Nanobody design against a Leeuwenhoekiella carbohydrate-binding domain

The target is a carbohydrate-binding domain-containing protein from Leeuwenhoekiella, possibly just one domain of it.

Target sequence: MKYLILFLLSLIFIACKSDDTPPPLFVKNTAVYQPINKAVTAPKIDGNPNDPAWNKTSWLPLNQLWLGEKQTENIRYKLAWTPDALYVLVKFDTYIPVINSGNNPLKNFKEQDRLLVYLDENNSGGTYANDHSAFAYQVLPNGFTLDFDNQGKTTSYNHISNRMMRNGKSTIWELKISVFDETYCDDQPNEAVKLTAGKKLGFALAFLKVNPEEEPDTILGSLEIPEDYEGRIEIDSGLFGTLQLEE

The site combines strands bearing hydrophobic and polar side chains with short helical stretches and loops rich in glutamate and aspartate. The binder is a nanobody that meets it with all three CDR loops.

Starting sequence: EVQLLESGGGEVQPGGSLRLSCAASGFTFKHYSMSWYRQAPGKQREWVSTILRRGTTYYAESVKGRFTISRDNAKNTLYLQMSSLRAEDTAVYYCAKEGLGFPSLVRGTETYWGQGTLVTVKP

The two are predicted to dock like this:
């Protein structure tokens, strides 16, 4: 029976995605568009900014205030890609990210400075609340990567390999990001997508600086977020910018 | 500790006016969006109005044109000016420090509520 087949397919999709009432969606952001060059050789994730893979990339500012007070920190980043991964290099000219040395990242992560990495493999926009049609990673200075699973539980993921190191007066933070598409499901094996020239990714990057408990944290992002959409980037991938992968 | 204390409720005749106040403490008031909600007897709590950090305002359709939300950041105080009151406006009114309305790994995402102030519009 053709209706039985359709019913089974619907059950499979429901099992992998939470179905909450979505917030009002942002119209897909087309104003933020960043071409990025393929790295000839994959950069090593060792905190060394002089890897030849970074030589053909330009510094981009991480300076759009999403939350908190104006900042004078000079934070810049570079992007590169290989078929296996998206790469990010972040430089702090003088600021040293705060690290919590505790052993349980799921317990103490909100007391640490961290990078926020937003990724939508097919650049589709739309809600991703409680599902994996996009990802909102929190990358901790001690190497852990956190997001919500498809049931809303804080979970550690192995999607981002990263290293933060002092380099003279600067701090360097390098990331290797495995890219997963919307079929990602926490309950089964998943494979990273192979990246190709011409592909578009939905992307945003931010640095979160932890402030005293009575103050909001400071968040400096790679793109502007309208005030009436404050915080919405965590569930609405329409706010992401576009990376264009180039040879 | 976040504390929100509503006042200004009472009884009023239909077509009348009231001004609600909410004194806030335990957080830096100017950095947060603030809202009014209400709950009539036997009904779910419903959103009434929101004011953003920089003063942009939003209203539920049922109150638009009759209610005005405002804030005084120097006094850490949220206001709701209510006019042209109707019987269906009878409810307990709650001040809220707005969260995001969804779970987040960023701090300050939970909504905090006051104790409420009763508004009764006489039949």
């Amino acid at each position: 029976m053709k209706y039985l087949i359709l019913f089974l397919l619907s059950l499979i999709f429901i099992a992998c995605k939470s179905d909450d009432t979505p917030p009002p969606l942002f119209v897909k952001n087309t104003a933020v568009y960043q071409p990025i060059n393929k790295a000839v050789t994959a950069p090593k994730i060792d905190g060394n900014p002089n890897d030849p893979a970074w030589n053909k990339t330009s510094w981009l500012p991480l300076n759009q205030l999403w939350l908190g007070e104006k900042q004078t920190e000079n934070i810049r980043y570079k992007l590169a890609w290989t078929p296996d991964a998206l790469y990010v290099l972040v430089k702090f000219d003088t600021y040293i990210p705060v690290i919590n040395s505790g052993n349980n990242p799921l317990k103490n992560f909100k007391e640490q400075d961290r990078l926020l990495v937003y990724l939508d493999e097919n650049n589709s926009g739309g809600t991703y609340a409680n599902d994996h049609s996009a990802f909102a990673y929190q990358v901790l200075p001690n190497g852990f990567t956190l997001d919500f699973d498809n049931q809303g539980k804080t979970t550690s993921y192995n999607h981002i390999s990263n290293r933060m190191m002092r380099n003279g007066k600067s701090t360097i933070w390098e990331l290797k990001i495995s890219v997963f598409d919307e079929t990602y499901c926490d309950d089964q094996p998943n494979e990273a997508v192979k990246l190709t020239a011409g592909k578009k990714l939905g992307f945003a990057l931010a640095f979160l600086k932890v402030n005293p408990e009575e103050e909001p944290d400071t968040i400096l992002g790679s793109l502007e977020i309208p005030e009436d959409y404050e915080g919405r980037i965590e569930i609405d991938s329409g706010l992401f910018g576009t990376l264009q992968l180039e040879e | 500790e976040v504390q929100l204390l509503e006042s200004g409720g009472g009884e009023v005749q239909p077509g009348g006016s009231l001004r609600l106040s909410c004194a806030a403490s335990g957080f830096t008031f100017k950095h947060y969006s603030m809202s009014w909600y209400r709950q009539a007897p036997g009904k779910q709590r419903e959103w009434v109005s929101t004011i953003l950090r920089r003063g942009t305002t939003y209203y539920a359709e049922s109150v638009k044109g009759r209610f005005t939300i405002s804030r005084d950041n120097a006094k850490n105080t949220l206001y709701l000016q209510m006019s042209s009151l109707r019987a269906e406006d009878t409810a307990v009114y709650y001040c809220a420090k707005e969260g995001l309305g969804f779970p987040s790994l960023v701090r300050g995402t939970e909504t905090y509520w006051g104790q409420g102030t009763l508004v009764t519009v006489k039949p």

Numbering runs sequentially along each chain and follows no antibody scheme. All structures and binding outcomes here are computed predictions, not measurements. Each mutant is made from, and compared with, the best design so far, called the incumbent.

His31Leu changes a CDR1 histidine that hydrogen-bonds to target Glu69 and rests against both it and Pro216. The mutant scores above the starting design and becomes the incumbent. Leucine keeps both packing contacts without the hydrogen bond, and a shift in pose brings binder Leu100 against target Leu67. Nonpolar packing seems more useful here than a polar bond.

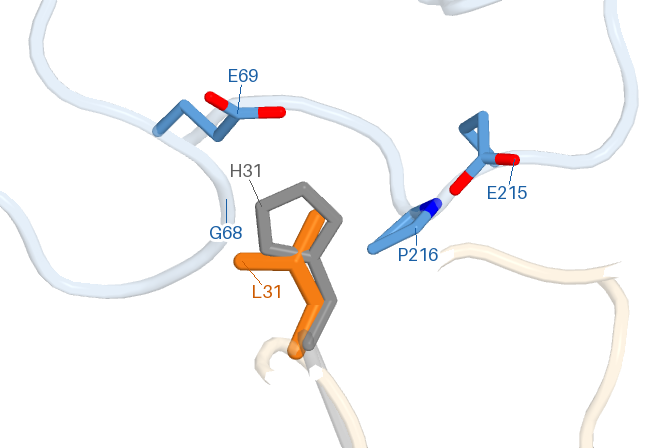
His31Leu near target Glu69 and Pro216, with the old side chain gray, the new one orange and target residues blue. The close-ups each come from a single predicted structure, whose polar contacts are dashed; the text counts only contacts that most of the models share.

Gly101Ile adds a side chain in CDR3, where glycine only grazes target Glu230 and Gly231. It is predicted to bind far worse, and glycine stays. The binder can no longer be placed reliably, so contacts offer no explanation. A branched, hydrophobic residue may suit neither the loop's shape nor its acidic neighbor.

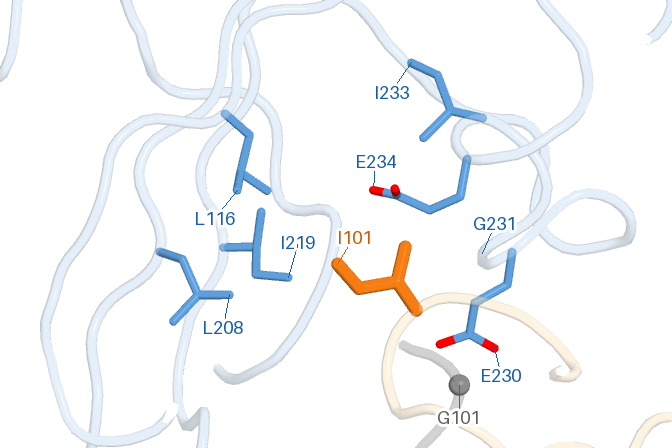
Gly101Ile with target Ile219, Glu230, Gly231 and Glu234.

Leu31Thr/Ser104Asn alters the leucine lying on target Glu69 and Pro216, and a CDR3 serine lying on target Phe148. The calculation disfavors the pair, which is dropped. The binder adopts a different pose, in which Asn104 still meets Phe148 but Thr31 has no lasting contact. Lost CDR1 packing is a plausible cause, though neither replacement is tested alone.

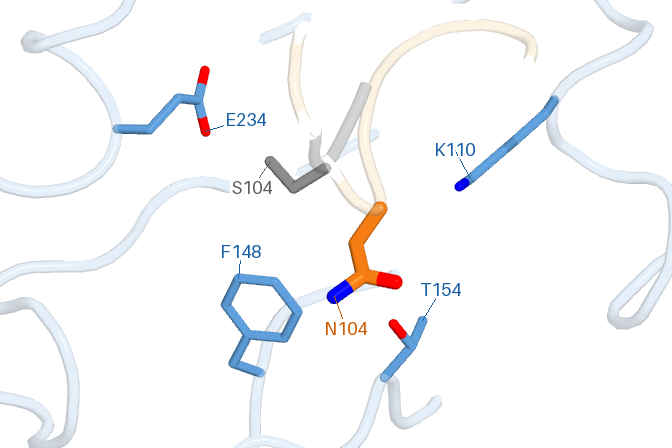
Ser104Asn with target Lys110, Phe148, Thr154 and Glu234.

Arg107Glu reverses the charge of a CDR3 arginine that leans on target Lys110, hydrogen-bonds to the Asn211 backbone and forms a salt bridge with Asp217. This mutant scores far below the incumbent and has no dependable pose. Glutamate cannot donate that hydrogen bond and would probably be repelled by the nearby acids.

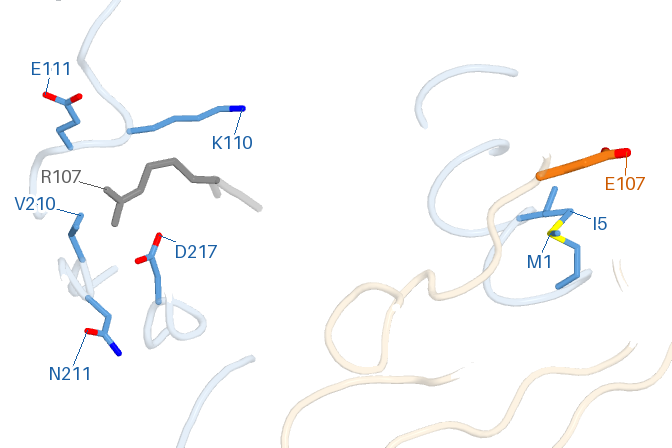
Arg107Glu laid onto the earlier pose, with target Lys110, Glu111, Asn211 and Asp217.

Lys30Arg/Tyr58Lys changes two peripheral residues: Lys30 in CDR1 brushes target Glu69, and Tyr58 in CDR2 brushes target Asp228. The pair is predicted to bind better and is carried forward. Arg30 forms a salt bridge with Glu69, while Lys58 lies just within reach of target Asp20 and Asp228. Both plausibly complement the acidic surface, but their shares cannot be separated.

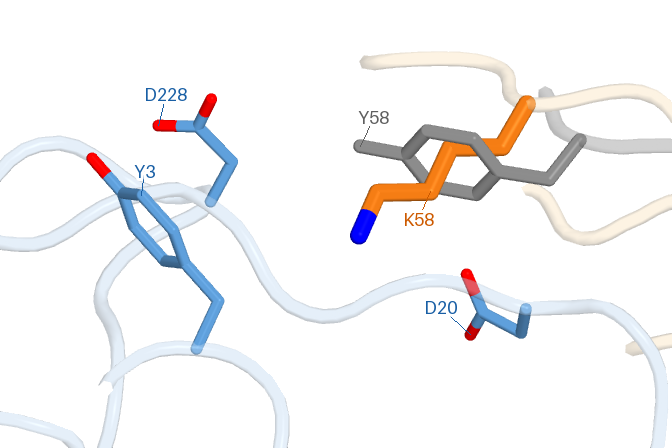
Tyr58Lys with target Tyr3, Asp20 and Asp228.

Gly55Ala/Gly101Arg replaces a CDR2 glycine skimming target Glu227 and the CDR3 glycine beside target Glu230 and Gly231. The prediction is essentially unchanged, so the incumbent stays. Both new residues make only glancing contacts, although binder Ser104 gains a backbone hydrogen bond to target Gln138. Position 101 can evidently hold a large residue in this pairing, suggesting that isoleucine's problem is branching or hydrophobicity.

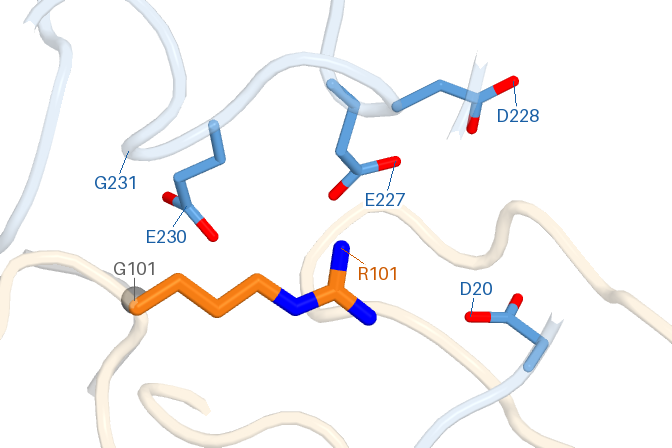
Gly101Arg with target Asp20, Asp228, Glu230 and Gly231.

Arg54Lys/Arg107Lys exchanges two arginines. Arg54 in CDR2 meets target Glu227 through packing and a backbone hydrogen bond, and Arg107 currently rests on target Lys110. The mutant scores about level with the incumbent and is not kept. Lys54 reproduces the old contacts, and Lys107 forms a salt bridge with target Glu111. Positive charge at 107 appears to matter more than which residue supplies it.

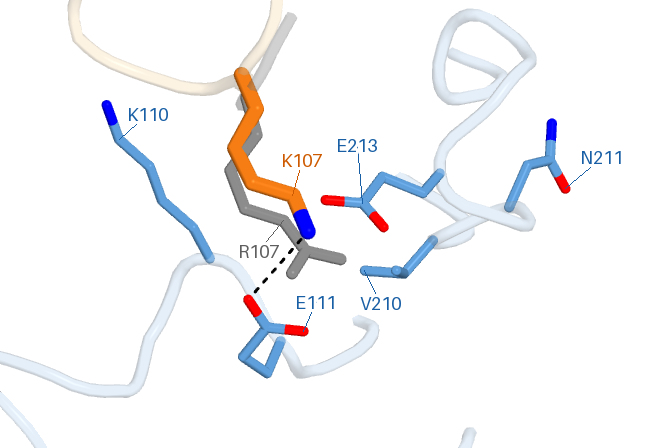
Arg107Lys with target Lys110, Glu111 and Asn211.

Phe27Glu/Val106Ile involves a CDR1 phenylalanine that hardly reaches target Glu214 and a CDR3 valine seated against target Leu67 and Asp217. The combination is expected to hurt greatly and is discarded. The pose shifts, placing Ile106 against target Gly231 and Glu234. Binder Leu31 and Tyr32 leave target Pro216, and Arg54 loses its bond to target Glu227. Either replacement could be responsible, since Phe27 may support the CDR1 fold and isoleucine may not fit valine's space.

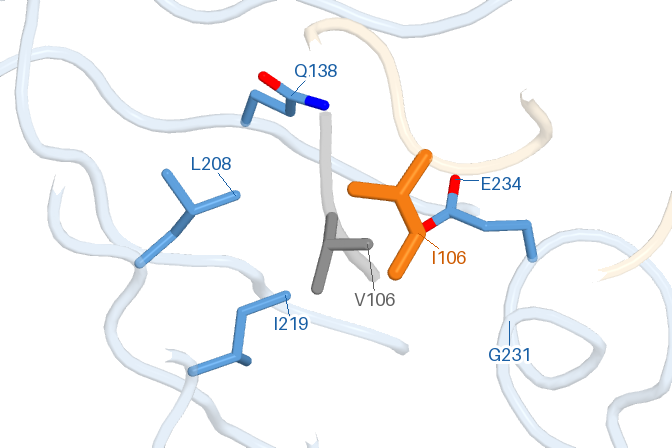
Val106Ile with the old binder laid onto the new pose, near target Ile219, Gly231 and Glu234.

Leu100Pro/Phe102His changes two hydrophobic CDR3 residues. Leu100 contacts target Leu67 and Pro216, and Phe102 spreads over target Trp66, Leu67, Ile219, Glu230 and Gly231. The calculation favors this mutant, making it the new incumbent. Pro100 keeps Pro216, and His102 sits against target Gly231 and Glu234. New hydrogen bonds link the binder's Thr28 backbone and Tyr32 to target Glu215, and its Ser104 backbone to target Gln138. A stiffer, less bulky loop may let these neighbors settle, but neither replacement can be credited alone.

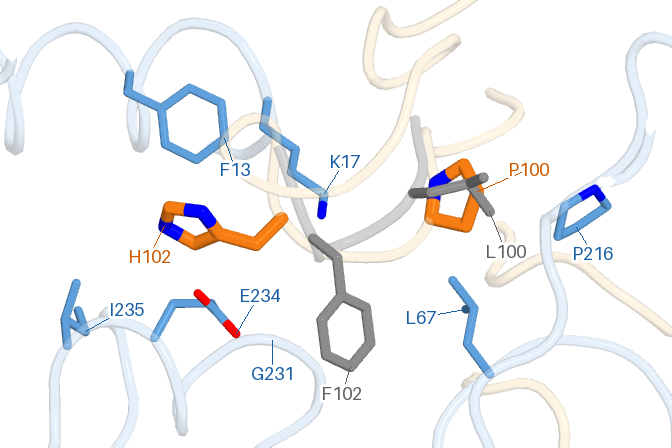
Leu100Pro/Phe102His with target Leu67, Pro216, Gly231 and Glu234.

Thr56Ser removes a methyl group from a CDR2 residue that bonds to target Glu227 through both backbone and side chain. Predicted binding is about the same, and threonine remains. Serine keeps only the side-chain bond, while binder Arg53 gains one to the backbone of target Trp66. The methyl group seems dispensable.

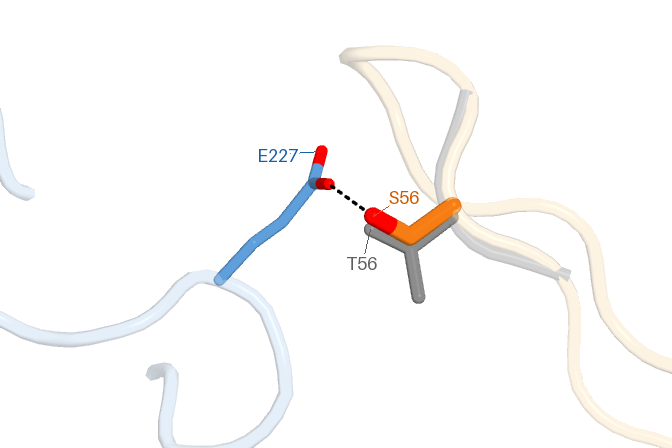
Thr56Ser with target Glu227.

Arg54Lys, now alone, revisits the arginine that lies against target Glu227 and bonds to it through the backbone. The calculation has no real preference, and the incumbent stands. Lysine preserves both contacts, as expected if they do not need arginine's guanidinium group.

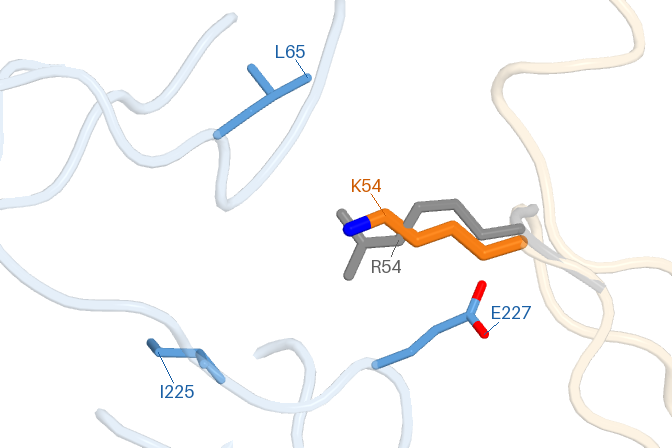
Arg54Lys with target Leu65, Ile225 and Glu227.

Glu98Trp/Leu105Lys alters CDR3 twice. Glu98 has no persistent target contact, whereas Leu105 nestles against target Leu116, Gln138 and Glu234 and makes a backbone hydrogen bond to Arg114. The mutant is predicted to bind far worse and is set aside. No reliable pose emerges. Burying lysine near Arg114 could be costly, but tryptophan might equally distort the base of the loop.

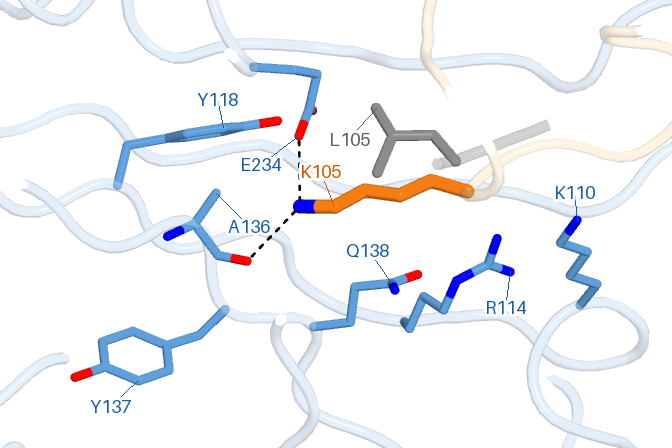
Leu105Lys with target Arg114, Tyr118, Gln138 and Glu234.

Leu31Asn puts a similarly sized polar residue in place of the leucine on target Glu69 and Pro216. It scores below the incumbent, so leucine stays. Asparagine hydrogen-bonds to Glu69 and still touches Pro216, but binder Thr28 loses its backbone bond to target Glu215. As with histidine, a bond to Glu69 apparently does not match leucine's nonpolar fit.

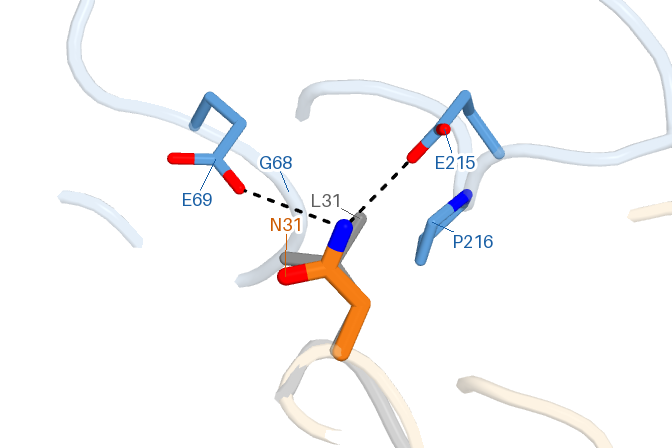
Leu31Asn with target Glu69, Glu215 and Pro216.

Leu31His/Leu52Lys restores histidine beside target Glu69 and Pro216 and replaces a CDR2 leucine lying across target Glu227 and Asp228. The pair is expected to hurt and is not adopted. His31 regains its bond to Glu69, while Lys52 touches only Glu227 and forms no salt bridge. CDR2 gains other contacts, but binder Tyr32 and Ser104 lose their bonds to target Glu215 and Gln138. The earlier preference for Leu31 could explain the result, leaving the effect of Lys52 uncertain.

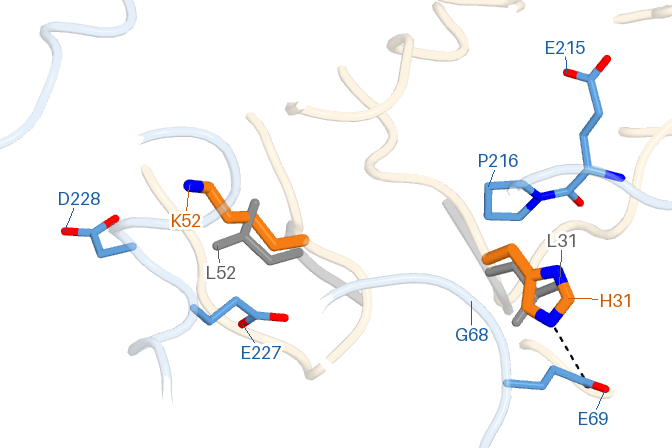
Leu31His/Leu52Lys with target Glu69, Pro216, Glu227 and Asp228.

Arg54Tyr/Pro103Asp changes two residues that bond through their backbones, Arg54 to target Glu227 and Pro103, in CDR3, to target Lys110. It is disfavored by the calculation, and the incumbent holds. Both bonds survive, but the pose shifts and binder His102 trades target Glu234 for Leu67 and Ile219. Binder Thr28 and Leu52 also lose contacts. A more negative binder or a looser CDR3 could be the cause.

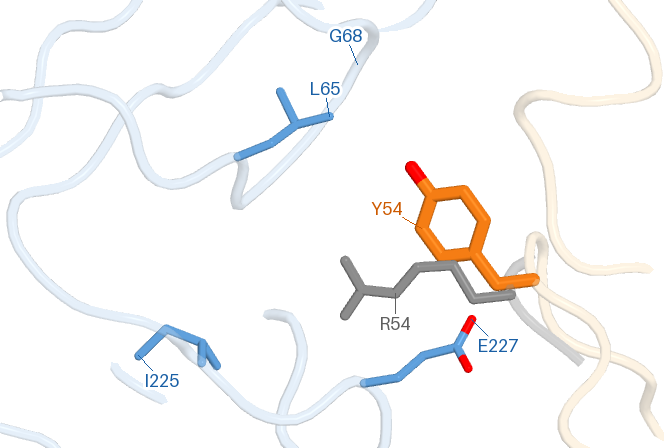
Arg54Tyr with target Leu65, Ile225 and Glu227.

Arg53Pro replaces a CDR2 arginine that forms a salt bridge with target Glu230 and a backbone hydrogen bond to Glu227. The mutant scores far below the incumbent and cannot be positioned with confidence. Proline lacks both the charge and the backbone NH, so it probably removes both interactions, and it may also bend the loop.

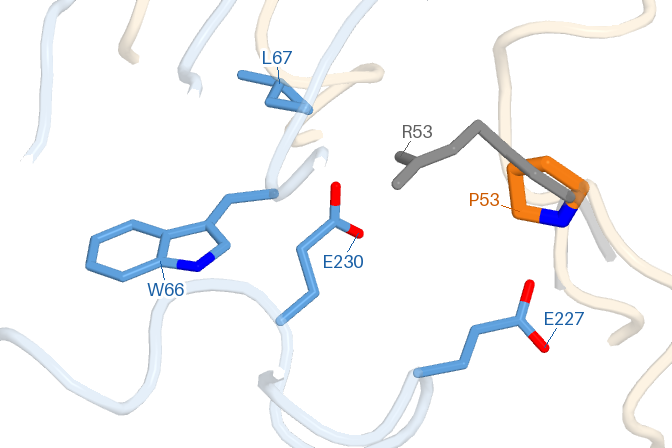
Arg53Pro laid onto the earlier pose, with target Trp66, Glu227 and Glu230.

The best design overall is Lys30Arg/His31Leu/Tyr58Lys/Leu100Pro/Phe102His. It is predicted to bind far better than the start, with a confidently modelled interface.

Final sequence: EVQLLESGGGEVQPGGSLRLSCAASGFTFRLYSMSWYRQAPGKQREWVSTILRRGTTKYAESVKGRFTISRDNAKNTLYLQMSSLRAEDTAVYYCAKEGPGHPSLVRGTETYWGQGTLVTVKP

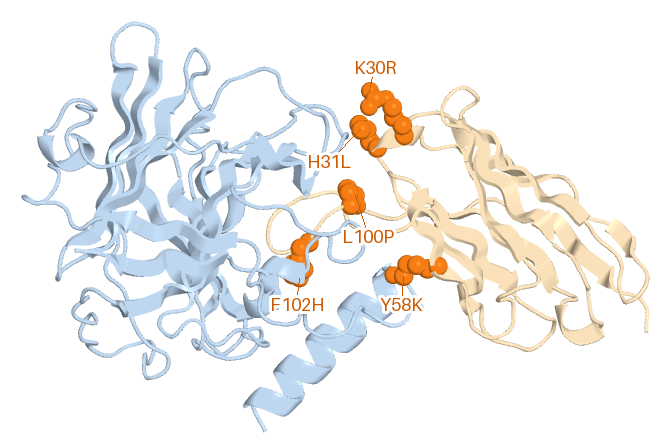
The whole final complex, with the target pale blue, the binder pale orange and side chains that differ from the start as orange spheres.

The predictions favor a binder that meets this target's acidic loops with positive charge. In the final model, binder Arg30, Arg53 and Lys58 pair with target Glu69, Glu230 and Asp20, respectively, and position 107 accepts arginine or lysine. Binder position 31 instead prefers leucine, set against target Glu69 and Pro216, while Thr28 and Tyr32 bond to target Glu215. CDR2 holds target Glu227 largely through its backbone, and tolerates lysine at 54 or serine at 56.

In CDR3, the calculation favors Pro100 and His102 together, with Ser104 and Leu105 reaching the target's strands around Gln138. It argues against an acid at 107, proline at 53, isoleucine at 101 and the polar residues tried at 31. Phe27Glu/Val106Ile, Glu98Trp/Leu105Lys and, less severely, Arg54Tyr/Pro103Asp are also expected to hurt, though only as pairs can they be judged.